The target is a NIPSNAP protein, or possibly one domain of it: MQDRLRRWGLTAATLTAAALFTIPTSATERATMIEQLRIYEIFESNKDAFHARFRDHAARIMKTYGFDIAAMWEAKTKDRTEFVYVLRWPDEATMRESWARFMQDAEWSRIKDSSAAEHGRMVGAIEERVMQRTSYSP

The starting binder is a nanobody, numbered sequentially along its chain like the target: QVQLVESGGGLVQAGGSLRLSCVVSGSISSIYSMGWYRQAPGKQRELVAAITSSGVTNYVDSVKGRFTISKDNAKKTVYLQMNSLKPEDTADYFCNLEDDINPRGFVWGQGTQVTVSS

The predicted pose of the binder on its target:
């Protein structure tokens, strides 16, 4: 009787179900891509402080939440001065989630408080359009 | 739906006083700030005073020392005490609310007229 079999225990392989969340590039998701036009009323008395806050803080923090800013403008009508910008989104659900997270950001909240203390409110009315790009748009 | 209703405007002689009130009604998740703006005929709307939820205040220079913004959280009301009124304070006065969470949450009242005669 020879009992020479040493059995090495098999290490239990931990099957980690890694859900790979790949960013879809499907034609369906590109066809549902949207743009969000934002029109802020801003005020001549403190617009330089508004621009500094947006340029130096808001735009940077927005990017950490997946905001894609296509362009930014200042416009003047006979009745008011405006800050206008366009955001690109893969869909409306992502837009709403990213906005909710950005508006709850602690750094952004502190910057809004400190700027309100120094300059008052810098934004009045906000208008928006949720839009789909036309096929012939550049 | 959130509504803002201003009251307390009227006609007053120069050097007089008025107190404006703005009452918030309806459902709102969170108020970041409230403020008073004014618009004279042919002019753009301008900030007069604002107060944040934490009580931080700001005033346009032309009203500092004459106007005081305050709030009553229990009544959901913001006040503008206007003293030493001048003819150049004549305008429509609008209450404004900034929602803390909603990125479109700027709400305006319909305004109350203040007329200061000499």
């Amino acid at each position: 009787m020879q009992d020479r079999l040493r059995r090495w225990g098999l290490t239990a392989a931990t099957l980690t179900a890694a859900a790979l969340f790949t960013i879809p590039t499907s034609a369906t998701e590109r066809a549902t891509m949207i743009e969000q036009l934002r029109i802020y009323e801003i005020f001549e008395s403190n617009k330089d402080a508004f621009h500094a806050r947006f340029r130096d803080h808001a735009a940077r923090i927005m990017k950490t939440y997946g905001f894609d800013i296509a362009a930014m403008w200042e416009a003047k009508t006979k009745d008011r001065t405006e800050f206008v910008y366009v955001l690109r989104w893969p869909d409306e659900a992502t837009m709403r989630e990213s906005w909710a997270r950005f508006m709850q950001d602690a750094e952004w909240s502190r910057i809004k408080d400190s700027s309100a203390a120094e300059h008052g409110r810098m934004v009045g009315a906000i208008e928006e359009r949720v839009m789909q790009r036309t096929s012939y748009s550049p | 739906q959130v509504q803002l209703v201003e009251s307390g405007g009227g006609l007053v002689q120069a050097g007089g006083s008025l107190r404006l009130s703005c009452v918030v009604s309806g459902s709102i998740s969170s108020i970041y700030s409230m403020g008073w703006y004014r618009q004279a005929p042919g002019k753009q709307r301008e900030l007069v005073a604002a107060i944040t939820s934490s009580g931080v205040t700001n005033y346009v220079d032309s009203v500092k020392g004459r106007f005081t913004i305050s709030k009553d959280n229990a009544k959901k009301t913001v006040y503008l005490q206007m003293n030493s009124l001048k003819p150049e304070d004549t305008a429509d006065y609008f209450c404004n609310l900034e929602d803390d969470i909603n990125p479109r949450g700027f709400v305006w009242g319909q305004g109350t007229q203040v007329t200061v005669s000499s």

All structures and outcomes here are computed predictions, and none comes from an experiment.

Should a variant with Ser54→Pro and Glu98→Asp be considered a downgrade from the starting design? No, it is a predicted upgrade. In the binder's CDR2, Ser54 has no lasting contact, whereas proline rests against the target's helical Ala116 and Ala117. The binder's Thr52 also gains a hydrogen bond to the backbone of Ala116, and its Phe106 trades the target's Ile126 for Arg121. In CDR3, either acid at position 98 only grazes Arg121. A compact, nonpolar ring plausibly suits the alanines, although this trial cannot divide the credit. Both mutations enter the template, the best design so far, on which each new trial builds.

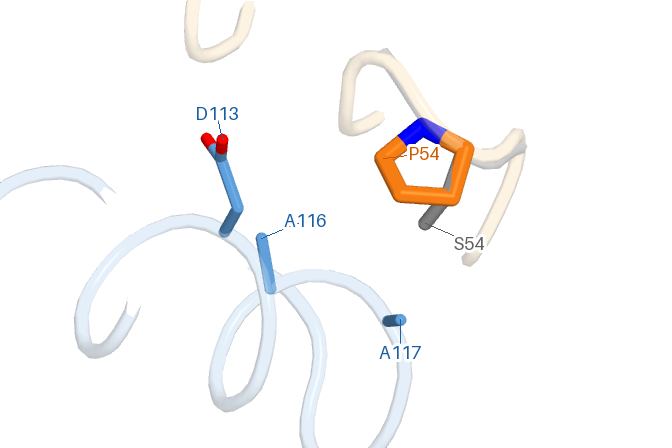
Ser54→Pro near the target's Asp113, Ala116 and Ala117, with the old binder laid onto the new pose, the old side chain gray, the new one orange and target residues blue. In every panel, a dashed line is a polar contact in that particular model; the discussion ignores those that don't recur across predictions.

Is there reason to worry that Gly105→Asn might wreck binding? No, it seems to leave predicted binding about the same. This CDR3 glycine only brushes the target's Ile126, and asparagine finds no steady partner. The binder's Asp100 loses its backbone hydrogen bond to the target's Lys112, apparently at little cost. The template keeps glycine.

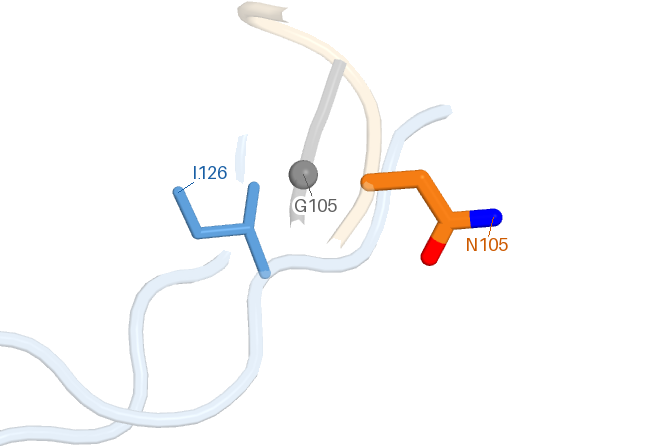
Gly105→Asn beside the target's Ile126.

Would Ser33→Arg with Ala50→Met make a stronger or a weaker candidate? A far weaker one, by prediction. Ser33 in CDR1 lies at the edge of contact with the target's Arg121, and Ala50 in CDR2 sits against it. The variant cannot be placed reliably on the target, so its contacts are unknown. Two longer side chains may crowd Arg121, and one adds a like charge. Neither mutation is kept.

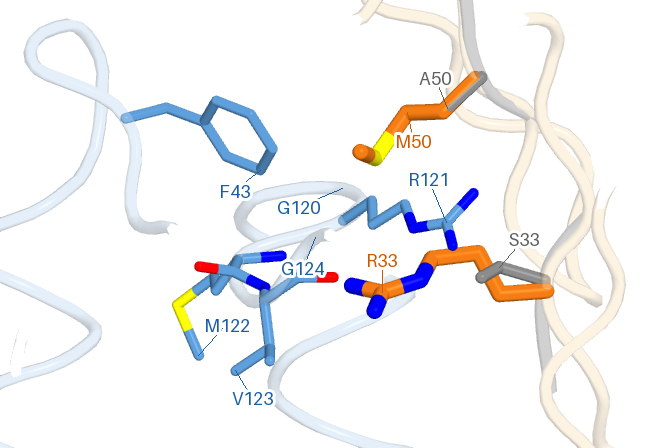
Ser33→Arg and Ala50→Met, laid onto the template's pose, near the target's Phe43 and Gly120 through Gly124.

Is Gly35→Asp a gain or a loss for binding? Seemingly a large loss in predicted binding. Gly35 in CDR1 lightly touches the target's Arg121, so an acid might look like a natural partner, yet no dependable model of the complex emerges. The site may lack room for aspartate, or bury its charge without a suitable pairing. Glycine stays.

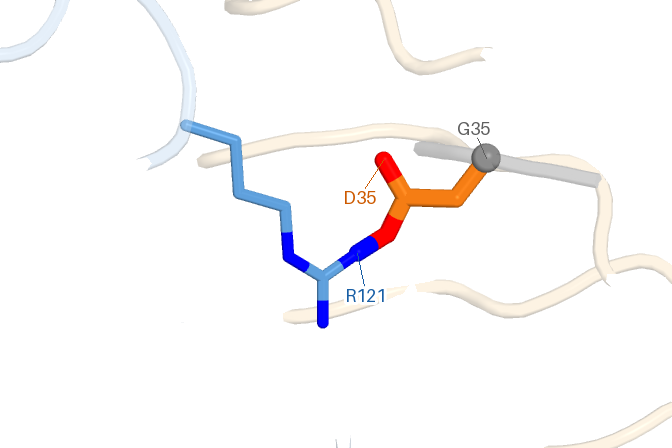
Gly35→Asp next to the target's Arg121.

Does Asp98→Gln with Ile101→Phe help, hurt or make no difference? It helps, according to the prediction. Where Asp98 only grazes the target's Arg121, glutamine lies against it and hydrogen-bonds to the backbone of Val123. Its amide can donate a hydrogen bond, which a carboxylate cannot. Further along CDR3, Ile101 skims the target's Met103, while the broader phenylalanine settles against helical Gln104. Either improvement could account for the result, and both mutations join the template.

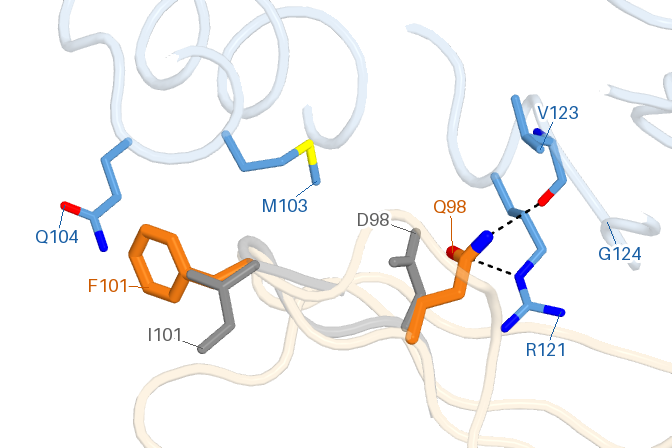
Asp98→Gln and Ile101→Phe with the target's Met103, Gln104, Arg121, Val123 and Gly124.

Is Thr52→Phe with Pro103→Gln expected to raise or reduce affinity? It is expected to reduce it sharply. In the template, Thr52 hydrogen-bonds to the target's Ala116 backbone and nestles against Ala116, Gly120 and Arg121. Pro103 in CDR3 meets the target's Trp99 and Met103, and its backbone hydrogen-bonds to Arg38. The variant has no trustworthy placement. Phenylalanine removes a hydroxyl and adds bulk, while glutamine puts a flexible polar chain at a hydrophobic patch, so either could be responsible. Both are dropped.

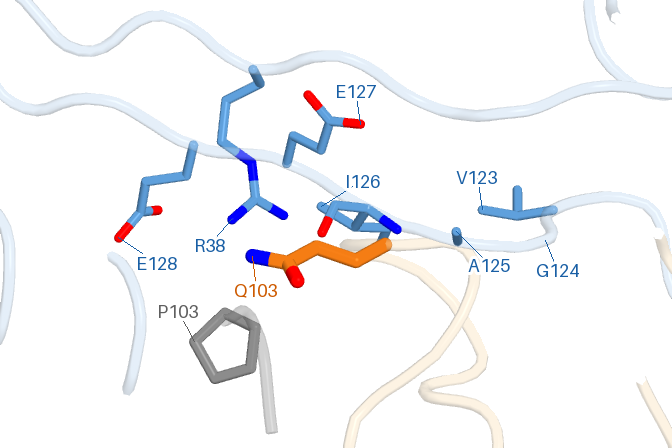
Pro103→Gln, laid onto the template's pose, near the target's Arg38 and Val123 through Glu128.

Would Ser33→Trp with Val56→Glu count as a step down from the template? Yes, a large predicted step down. In this template Ser33 hydrogen-bonds to the target's Arg121, and Val56 in CDR2 covers Ala117 and Gly120. The variant's position on the target is uncertain. Tryptophan may be too large for the serine's place, and alanine and glycine offer glutamate no opposite charge. The template is unchanged.

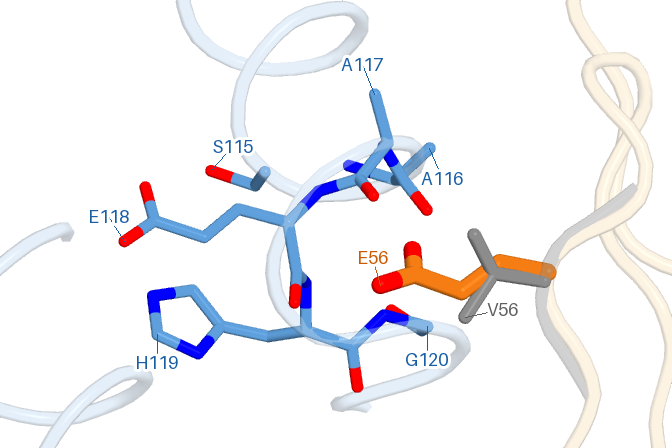
Val56→Glu, laid onto the template's pose, beside the target's Ser115 through Gly120.

Should we be concerned about Arg104→Tyr? Yes, binding is predicted to worsen. Arg104 in CDR3 lies against the target's Glu128 and forms a salt bridge with it. Tyrosine makes only glancing contact with Gln36, Arg38, Met95, Arg96, Trp99 and Glu128, and the binder's Tyr32 loses a hydrogen bond to the target's Arg53. Loose aromatic contact seems a poor substitute for the charge pair, and arginine stays.

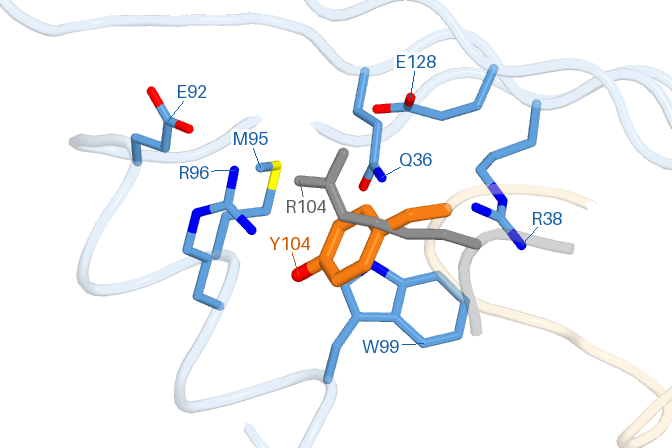
Arg104→Tyr among the target's Gln36, Arg38, Glu92, Met95, Arg96, Trp99 and Glu128.

Is the variant with Ser33→Glu and Gln98→Glu a stronger or a weaker prospect? Much weaker, the prediction suggests, with no reliable binding geometry. The mutations replace the serine that hydrogen-bonds to the target's Arg121 and the glutamine that bonds to the Val123 backbone. The starting design carries Glu98 and still docks, which casts some suspicion on Glu33 or on having both acids together. As with Asp35, negative charge near Arg121 is no guarantee of a fit. Neither mutation is retained.

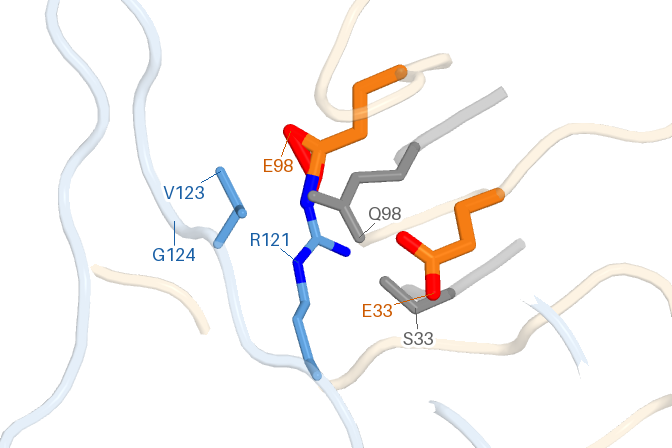
Gln98→Glu and Ser33→Glu near the target's Arg121, Val123 and Gly124.

Would you call Thr52→Ser with Pro103→Leu a gain or a loss? Seemingly a heavy predicted loss, although serine keeps a hydroxyl and leucine stays hydrophobic. The variant lacks a convincing placement. Threonine's methyl group may matter to its fit beside the target's Ala116 and Gly120, or proline's ring may hold CDR3 in shape against Arg38, Trp99 and Met103. These positions are again changed together, so the cause remains open, and both keep their residues.

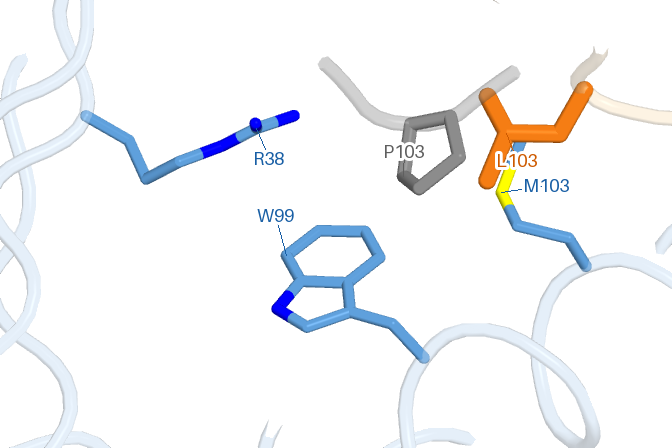
Pro103→Leu, laid onto the template's pose, with the target's Arg38, Trp99 and Met103.

How does Asp100→Lys rate: helpful, harmful or neutral? Very helpful, by prediction. Asp100 in CDR3 sits close to the like charge of the target's helical Asp113. Lysine forms a salt bridge there, leans on Ser109 and hydrogen-bonds to it, and preserves the backbone hydrogen bond to Lys112. The binder's framework Tyr37 also gains contact with the target's Glu41. Turning repulsion into attraction probably outweighs the losses, which are the Tyr32 hydrogen bond to the target's Arg53, Thr52's contact with Arg121 and Arg104's close fit with Glu128. Lys100 enters the template.

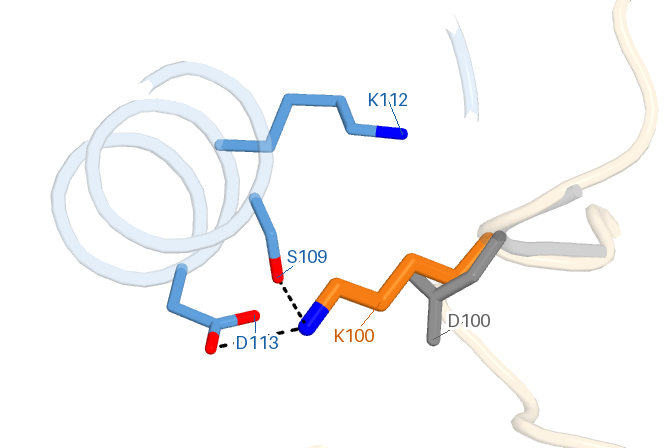
Asp100→Lys with the target's Ser109, Lys112 and Asp113.

Is Gly35→Ala with Phe101→Val expected to enhance or lower affinity? It is expected to lower it. Alanine, like glycine, only brushes the target's Arg121, but valine gives up phenylalanine's contact with Gln104 and merely skims Met103. The binder's Gln98 loses its bond to the Val123 backbone, Phe106 exchanges Arg121 for Ile126, and Thr52 regains Arg121. Valine may be too short, or the added methyl at position 35 may disturb its neighbours. Neither is carried forward.

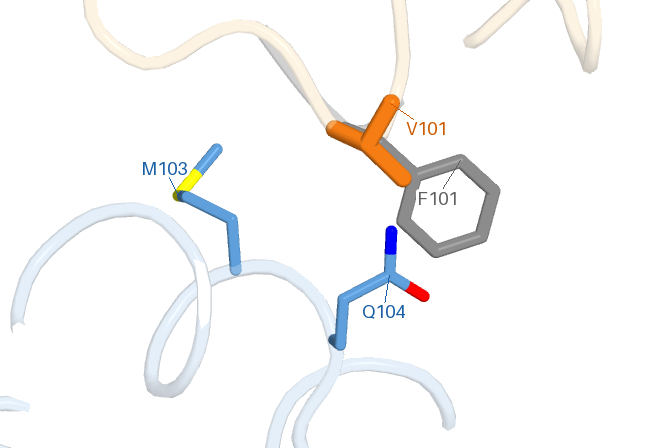
Phe101→Val near the target's Met103 and Gln104.

Should Ser33→Phe with Phe101→Tyr be regarded as a downgrade? Yes, a severe predicted downgrade. Phe33 presses against the target's Arg121 but cannot make serine's hydrogen bond, and Tyr101 only grazes Met103, Gln104 and Ser109. The binder's Thr52 and Gln98 lose their bonds to the target's backbone, and Tyr37 loses its close contact with Glu41. New hydrogen bonds from Tyr32 to the target's Arg53 and from Tyr37 to Arg121 evidently do not compensate. Bulk at position 33 may shift the interface, though Tyr101 could share the blame. The template stands.

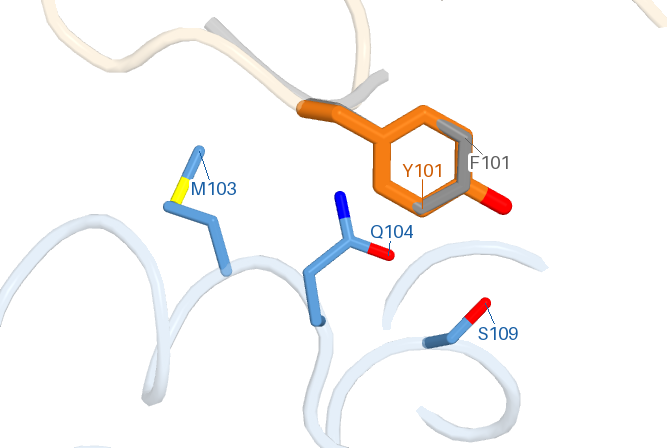
Phe101→Tyr beside the target's Met103, Gln104 and Ser109.

Might Pro54→Leu spoil binding? Yes, binding is predicted to worsen greatly. Proline fits against the target's Ala116 and Ala117, whereas leucine makes only slight contact with Asp113 and Ala117. The binder's Thr52 and Asn58 lose hydrogen bonds to the backbones of Ala116 and His119, respectively. Phe106 also loses Arg121, although Arg104 regains Glu128. This single mutation suggests that hydrophobicity is not enough, and that proline's compact, rigid ring positions CDR2. Proline stays.

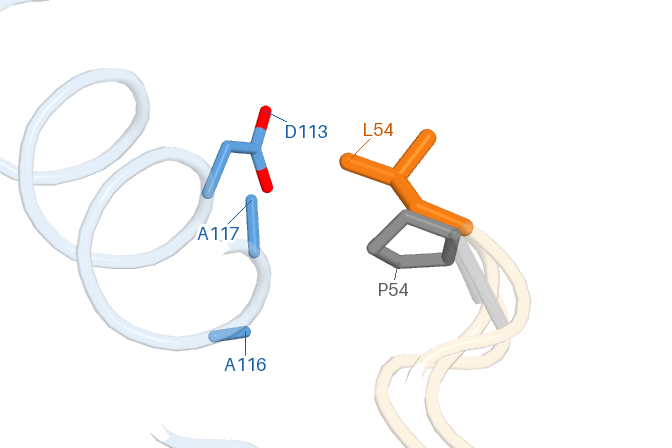
Pro54→Leu near the target's Asp113, Ala116 and Ala117.

Would Gln98→His with Arg104→Gly give a stronger or a weaker candidate? Far weaker, it seems from the prediction. Histidine loses glutamine's hydrogen bond to the target's Val123 backbone and finds no lasting contact. Arg104 only brushes Arg38 and Ile126 in this template, and glycine still brushes Arg38. The binder's Tyr32 and Thr52 recover their contacts with Arg53 and Arg121, respectively. The lost backbone bond is a plausible cause, but glycine might also loosen CDR3. Both mutations are set aside.

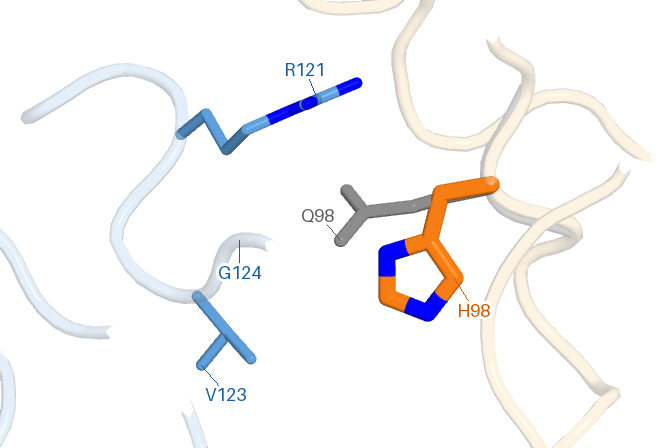
Gln98→His with the target's Arg121, Val123 and Gly124.

The best design carries Ser54→Pro, Glu98→Gln, Asp100→Lys and Ile101→Phe. It is predicted to be far better than the start, with a confidently modelled interface: QVQLVESGGGLVQAGGSLRLSCVVSGSISSIYSMGWYRQAPGKQRELVAAITSPGVTNYVDSVKGRFTISKDNAKKTVYLQMNSLKPEDTADYFCNLQDKFNPRGFVWGQGTQVTVSS

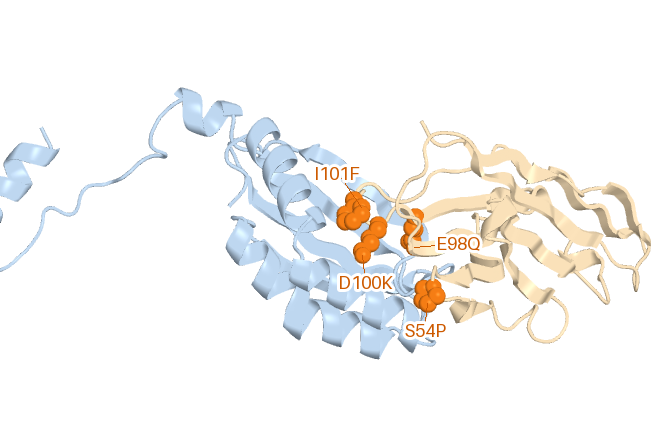
The whole final complex, with the target pale blue, the binder pale orange and the side chains that differ from the start as orange spheres.

Against this target, the predictions favor surrounding Arg121 with small or neutral polar binder residues. Ser33 and Asn96 hydrogen-bond to it, Ala50, Asn58 and Phe106 lie against it, and nearby position 35 does best as glycine. The target's helical face from Ser109 to Ala117 favors a positive Lys100 opposite Asp113, a rigid Pro54 on the alanines, and Tyr32 and Val56 alongside. Exposed target backbone is met by the hydrogen-bonding side chains of Thr52, Asn58 and Gln98. In CDR3, the preferred designs keep Pro103 on the target's Trp99 and Met103 and Phe101 on Gln104, and arginine beats tyrosine at position 104.

The predictions argue against an acid at position 35 or facing Asp113, and against leucine at 54. They also disfavor bulk or charge at 33 and replacing Thr52 or Pro103, though that evidence comes only from paired mutations.